Biochemist: A tryptophan sits in a loop at this site, with a lysine and a glutamate just after it. What protein is this?

Structural biologist: The target is a DUF3782 domain-containing protein from Candidatus Marsarchaeota, possibly just one domain of it. All the structures and binding effects we discuss are computed, not measured.

Biochemist: The target sequence is: MIDRLNHLQQTVDNLVEEVKALREGQEKLIAEQQKMNKAIRDIGTTLERLTLSLEEEAAEVVAYHIRSKLGISVQFSRIFVDSKEVDLYASEDDFWVIVEIATRLGVKLIEEVDEKVNLIKRLRPELVRKRLIKAVYTIVPLKDAIEEAKNKGVWVLTWKEELTPLIVRPTNS

The starting design, a helical minibinder of 63 residues, is: MSKEEIRARLRRLASEFQDFLDYLQDLEEESKDSGDEFREFLRSVQEGVIEIIIVLSALALSL

Predicted starting complex, target first:
Amino acid sequence: MIDRLNHLQQTVDNLVEEVKALREGQEKLIAEQQKMNKAIRDIGTTLERLTLSLEEEAAEVVAYHIRSKLGISVQFSRIFVDSKEVDLYASEDDFWVIVEIATRLGVKLIEEVDEKVNLIKRLRPELVRKRLIKAVYTIVPLKDAIEEAKNKGVWVLTWKEELTPLIVRPTNS
Amino acid sequence: MSKEEIRARLRRLASEFQDFLDYLQDLEEESKDSGDEFREFLRSVQEGVIEIIIVLSALALSL
């Protein structure tokens, strides 16, 4: 009887130590998760700041080239058509301008420009003018996207240069 | 060194990495008959170079 009570007490003591070790392990895992969550938030903040700075730069650069080439002053704004964002829209006189912005320029974004133009024509016809300018502003222009942009008459710009020519098209041609 | 000078140097460095990226893309096209391991290595290097260009450009924009 006494030996069985001592064995039971030893078993309980061993379980208590195992529970403590499990709790310590759990606390370490929670601390690591908190570090990762902070890193994720910091990355998100940095990405948001880059996005805002890139949009400001794009608006300035594109407006400068439009004034230089066409003699008109445009002011860009973000617009929404249905649930889709158009990064930069402007209109002045007979022109309307659509600019999409990406850190990397891939072929998919070139295709999306035309989809957004068609969406505006269908759902926001009050924003449409007689002459269309389609543009993309990017940090890293990929070669296949530049070729697709040339084929589709999309004006590709970076901070330092124009990679495809400006083509002004009649909206309904 | 002024902020404008630092920004210009960061932009120039990003441009040099863009030239290198273009070279890597050309090399990948020329190596379509090479082994899959070599082509995967070239793509991995390209992804790293793209990230460097983005970081340098973000730094220049922050000045």

The first step is R11Q, S15Q and E51W. On the binder's first helix, R11 forms a salt bridge with target E57 and rests on the tryptophan, W159, while S15 hydrogen-bonds to target K160. On the second, E51 pairs with target R104. Does the variant bind more or less avidly?

Structural biologist: Less avidly, the predictions suggest, and it has no reliable pose. Giving up charge pairs on both helices may be the cost.

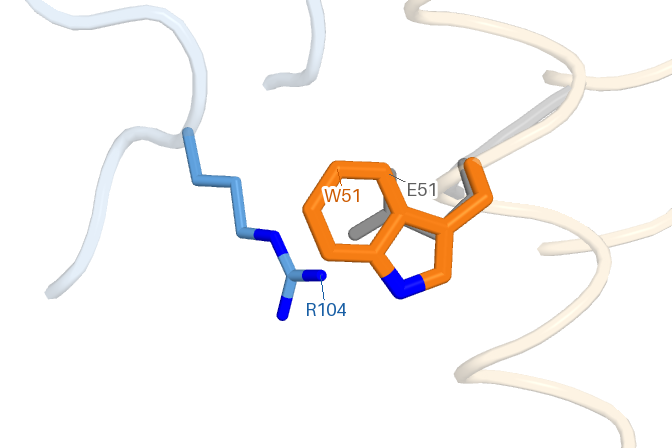
Binder mutation E51W near target R104, laid onto the earlier pose, with the old side chain gray, the new one orange and target residues blue. These views use one predicted model apiece and draw its polar contacts as dashes; a bond that most other predictions lack is treated as absent in the text.

Biochemist: Next come S15G, D26E and E51I. Binder D26, on the first helix, forms a salt bridge with target K143. Would you call the result stronger or weaker?

Structural biologist: Weaker, as modelled, with its placement uncertain. Glycine loses the side-chain hydrogen bond to K160 and may loosen the helix, though the three effects can't be separated.

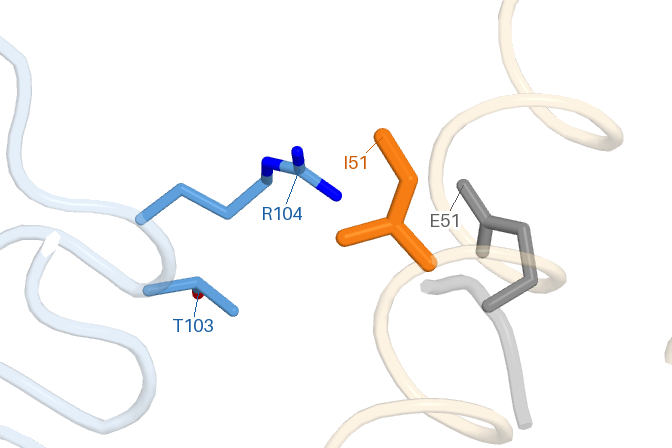
E51I beside target T103 and R104.

Biochemist: Take I50V and L61W, on the second helix. Binder I50 lies against target R104 and V140, and L61 against target L50, S53 and E57. Is this variant predicted to bind more strongly?

Structural biologist: No, more weakly, and without a convincing pose. Valine may fall short of its partners, or tryptophan may be too broad to fit.

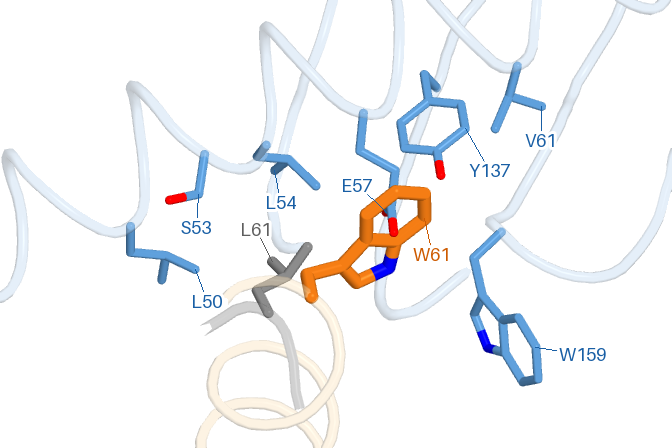
L61W laid onto the earlier pose, with target L50, S53, L54, E57, V61, Y137 and W159.

Biochemist: Binder D22 touches target K143, and binder S57 touches target I139. After D22N and S57N, is binding more or less avid?

Structural biologist: Less avid in the prediction, with no settled pose. A larger polar group may sit poorly against nonpolar I139.

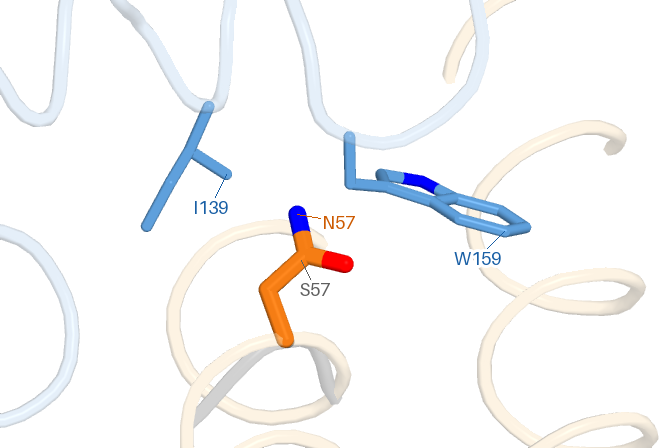
S57N laid onto the earlier pose, near target I139 and W159.

Biochemist: What about D22Y, E47M and E51Q? Binder E47, like E51, pairs with target R104. Stronger or weaker?

Structural biologist: Predicted weaker. No dependable pose emerges, and leaving R104 without its acidic partners could mask whatever the tyrosine does.

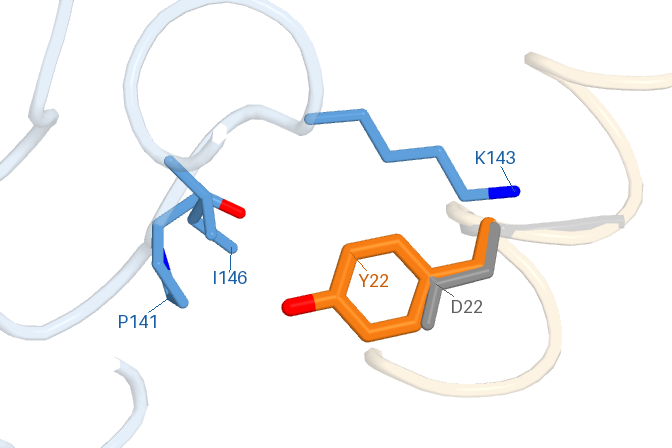
D22Y laid onto the earlier pose, near target P141, K143 and I146.

Biochemist: R11E and E47R reverse the charges facing target E57 and R104, and L61A trims the leucine lying on target L50. Is stronger binding predicted?

Structural biologist: No, weaker, and the pose is unresolved. Like charges probably repel, and alanine offers little to pack with. The starting design is still the incumbent, our best so far.

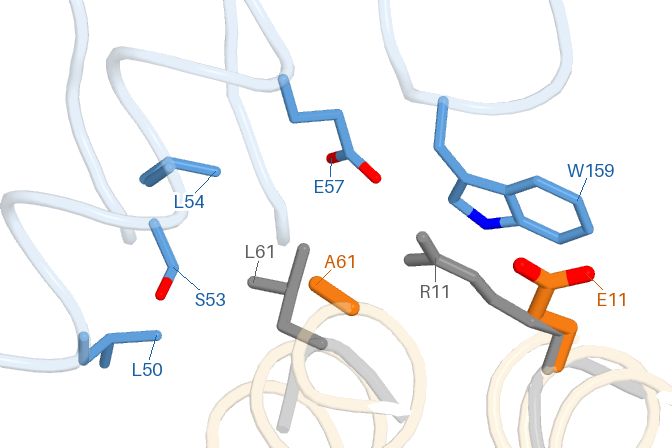
L61A and R11E laid onto the earlier pose, with target L50, S53, L54, E57 and W159.

Biochemist: Now S15Y, D22F and L61Y, at the positions touching target K160, K143 and the L50 patch respectively. More or less avid?

Structural biologist: Far more avid, by prediction, so this becomes the incumbent. Y15 lies against K160, and F22 covers P141, K143 and I146. Y61 keeps the leucine's contacts, adds L54 and hydrogen-bonds to E57. Binder Q25 also gains a hydrogen bond to the K143 backbone. The rings probably cover nonpolar surface more fully, including the lysines' hydrocarbon stems, but no single mutation can take the credit.

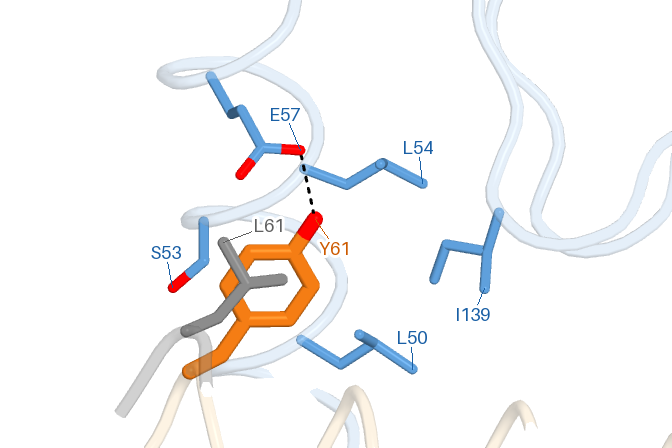
L61Y among target L50, S53, L54, E57 and I139.

Biochemist: From that incumbent, consider Y15R and L21Q. Y15 rests on target K160, while binder L21 only grazes target V140 and L142. Stronger or weaker?

Structural biologist: Much weaker, as computed, with no trustworthy pose. Arginine puts a positive charge beside a lysine, and glutamine may disturb nonpolar packing around position 21.

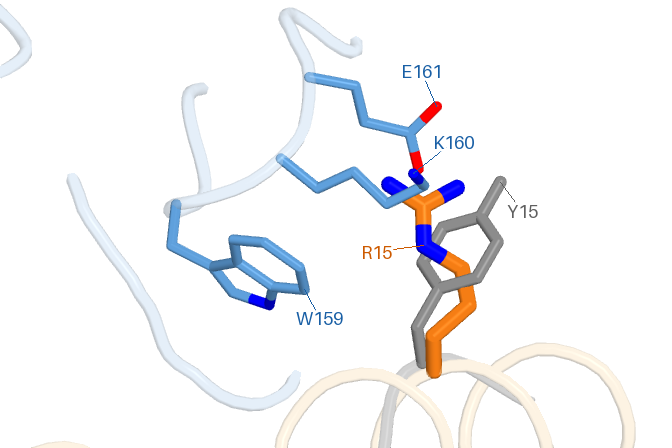
Y15R laid onto the earlier pose, near target W159, K160 and E161.

Biochemist: Then Q18L and Y61N. Binder Q18 touches target P141 and hydrogen-bonds to its backbone, and Y61 spans the L50 patch to E57. Is this predicted to bind more strongly?

Structural biologist: No, far more weakly, and its position on the target is unclear. Leucine's side chain can't make that hydrogen bond, and asparagine is probably too small and polar to replace the ring.

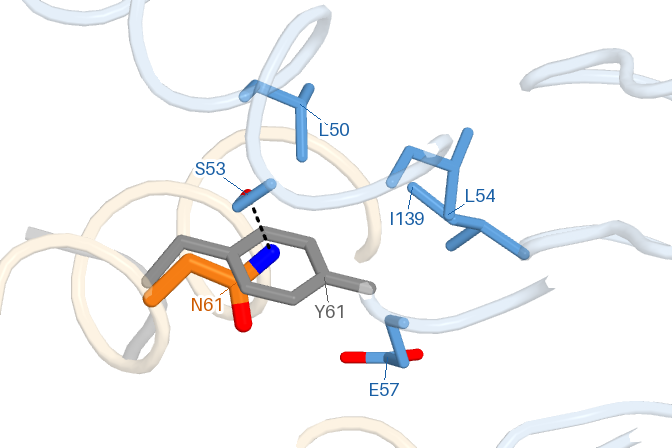
Y61N with target L50, S53, L54, E57 and I139.

Biochemist: With E47Q, S57W and Y61T, replacing the residues at target R104, I139 and the L50 patch, is binding more or less avid?

Structural biologist: Far less, the prediction says, and no firm pose results. The charge pair and the tyrosine both go, and tryptophan may crowd a spot that serine fits.

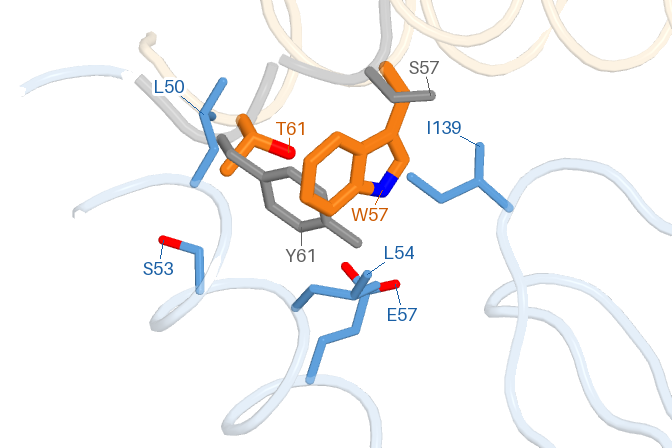
Y61T and S57W with target L50, S53, L54, E57 and I139.

Biochemist: Suppose R11Q, E47R and A58R. The first two change the partners of target E57 and R104, and binder A58 just brushes target L50. Stronger or weaker?

Structural biologist: Predicted much weaker, with no reliable docking. Both salt bridges are given up, which could be enough whatever R58 does.

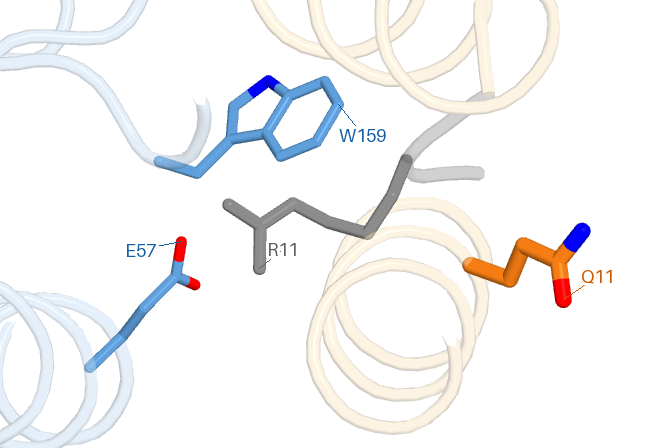
R11Q near target E57 and W159.

Biochemist: Neither binder R12, on the first helix, nor L42, on the second, touches the target steadily. Is the R12E and L42V variant predicted to bind more strongly?

Structural biologist: Yes, it appears to, and it becomes the incumbent. E12 forms a salt bridge with target K160, while V42 still makes no steady contact. Swapping positive for negative beside a lysine is the likely reason, though the valine could contribute.

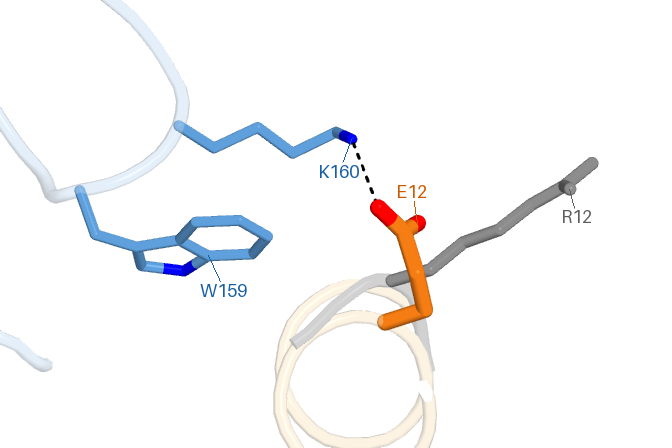
R12E near target W159 and K160.

Biochemist: Next are R11Y, F22D and E47Y. R11 and E47 hold target E57 and R104, and F22 covers P141, K143 and I146. More or less avid?

Structural biologist: Far less avid, as modelled, with no clear pose. Tyrosines can't replace the charge pairs, and restoring aspartate probably uncovers the proline and isoleucine.

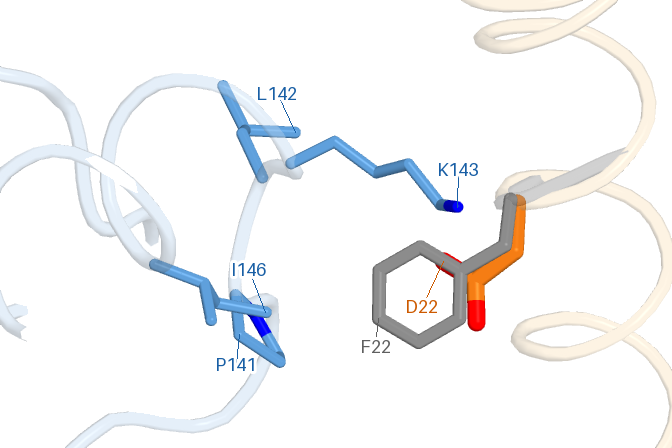
F22D laid onto the earlier pose, with target P141, L142, K143 and I146.

Biochemist: And R11E, Y15F and I50V? R11 pairs with target E57, Y15 now lies on K160 and E161, and I50 on R104 and V140. Stronger or weaker?

Structural biologist: Much weaker in the prediction, and the pose is indeterminate. Repulsion between E11 and E57 is a plausible cause, so this says little about the two subtler mutations.

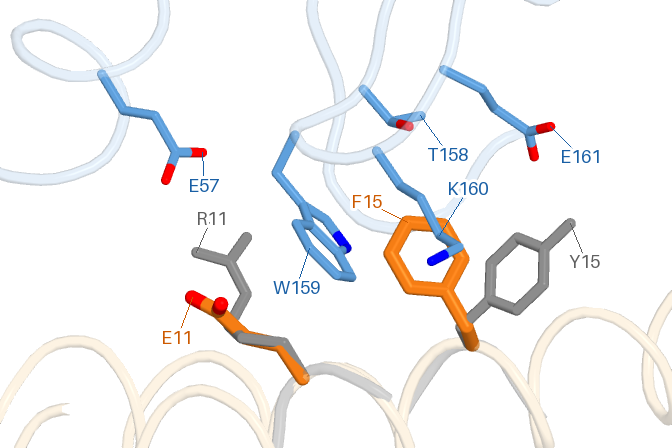
Y15F and R11E laid onto the earlier pose, with target E57, T158, W159, K160 and E161.

Biochemist: Consider L13T on the first helix, with G48I and E51T on the second. In the incumbent none of these positions touches the target steadily, not even E51. Is stronger binding predicted?

Structural biologist: Yes, and this is the new incumbent. The new side chains make no steady contact either, so contacts don't explain the gain. Replacing a glycine might steady the helix, but that is a guess.

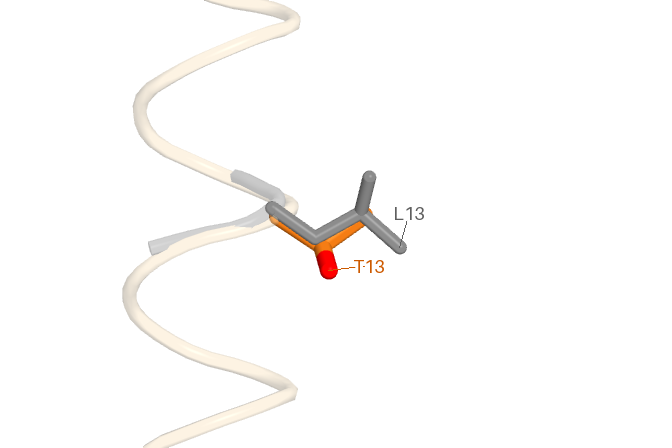
L13T, with no target residue close enough to draw.

Biochemist: Binder E4 and R7, early in the first helix, also lack steady target contact. After E4A and R7K, is binding more or less avid?

Structural biologist: Apparently neither; predicted binding is about the same, and the incumbent stays. Neither new residue engages the target, which probably explains it.

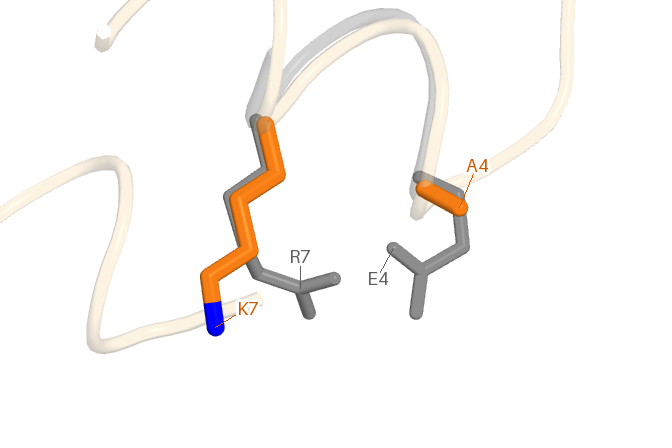
E4A and R7K, with no target residue close enough to draw.

Biochemist: So which design is best overall?

Structural biologist: The one carrying R12E, L13T, S15Y, D22F, L42V, G48I, E51T and L61Y. It is predicted to bind far better than the start, with a confidently modelled interface.

Its sequence is: MSKEEIRARLRETAYEFQDFLFYLQDLEEESKDSGDEFREFVRSVQEIVITIIIVLSALAYSL

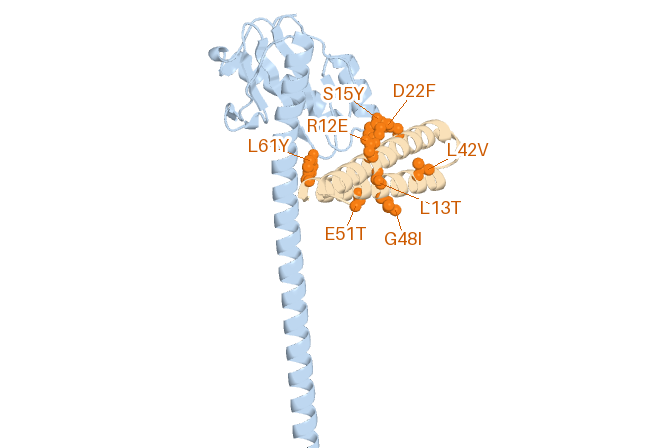
The final complex, with the target pale blue, the binder pale orange and side chains that differ from the start as orange spheres.

Biochemist: What does this target want from a binder?

Structural biologist: The predictions favor three aromatic residues together: Y15 on target K160 and E161, hydrogen-bonding to the latter; F22 over P141, K143 and I146; and Y61 across L50, S53 and L54, hydrogen-bonding to E57. Around them they favor complementary charges, with binder R11 facing E57, E12 facing K160, D26 facing K143 and E47 facing R104. Binder glutamines Q18 and Q25 hydrogen-bond to the target backbone at P141 and K143. Binder isoleucines I50 and I53 cover V140, and the small S57 fits against I139.

Biochemist: And what should a designer avoid?

Structural biologist: The predictions disfavor replacing R11 or E47, putting a positive charge at 15, enlarging S57, or using a small residue or tryptophan at 61, whereas the glutamate at 51 proves dispensable. All those mutations come in combinations, so the lesson for any one position remains an inference.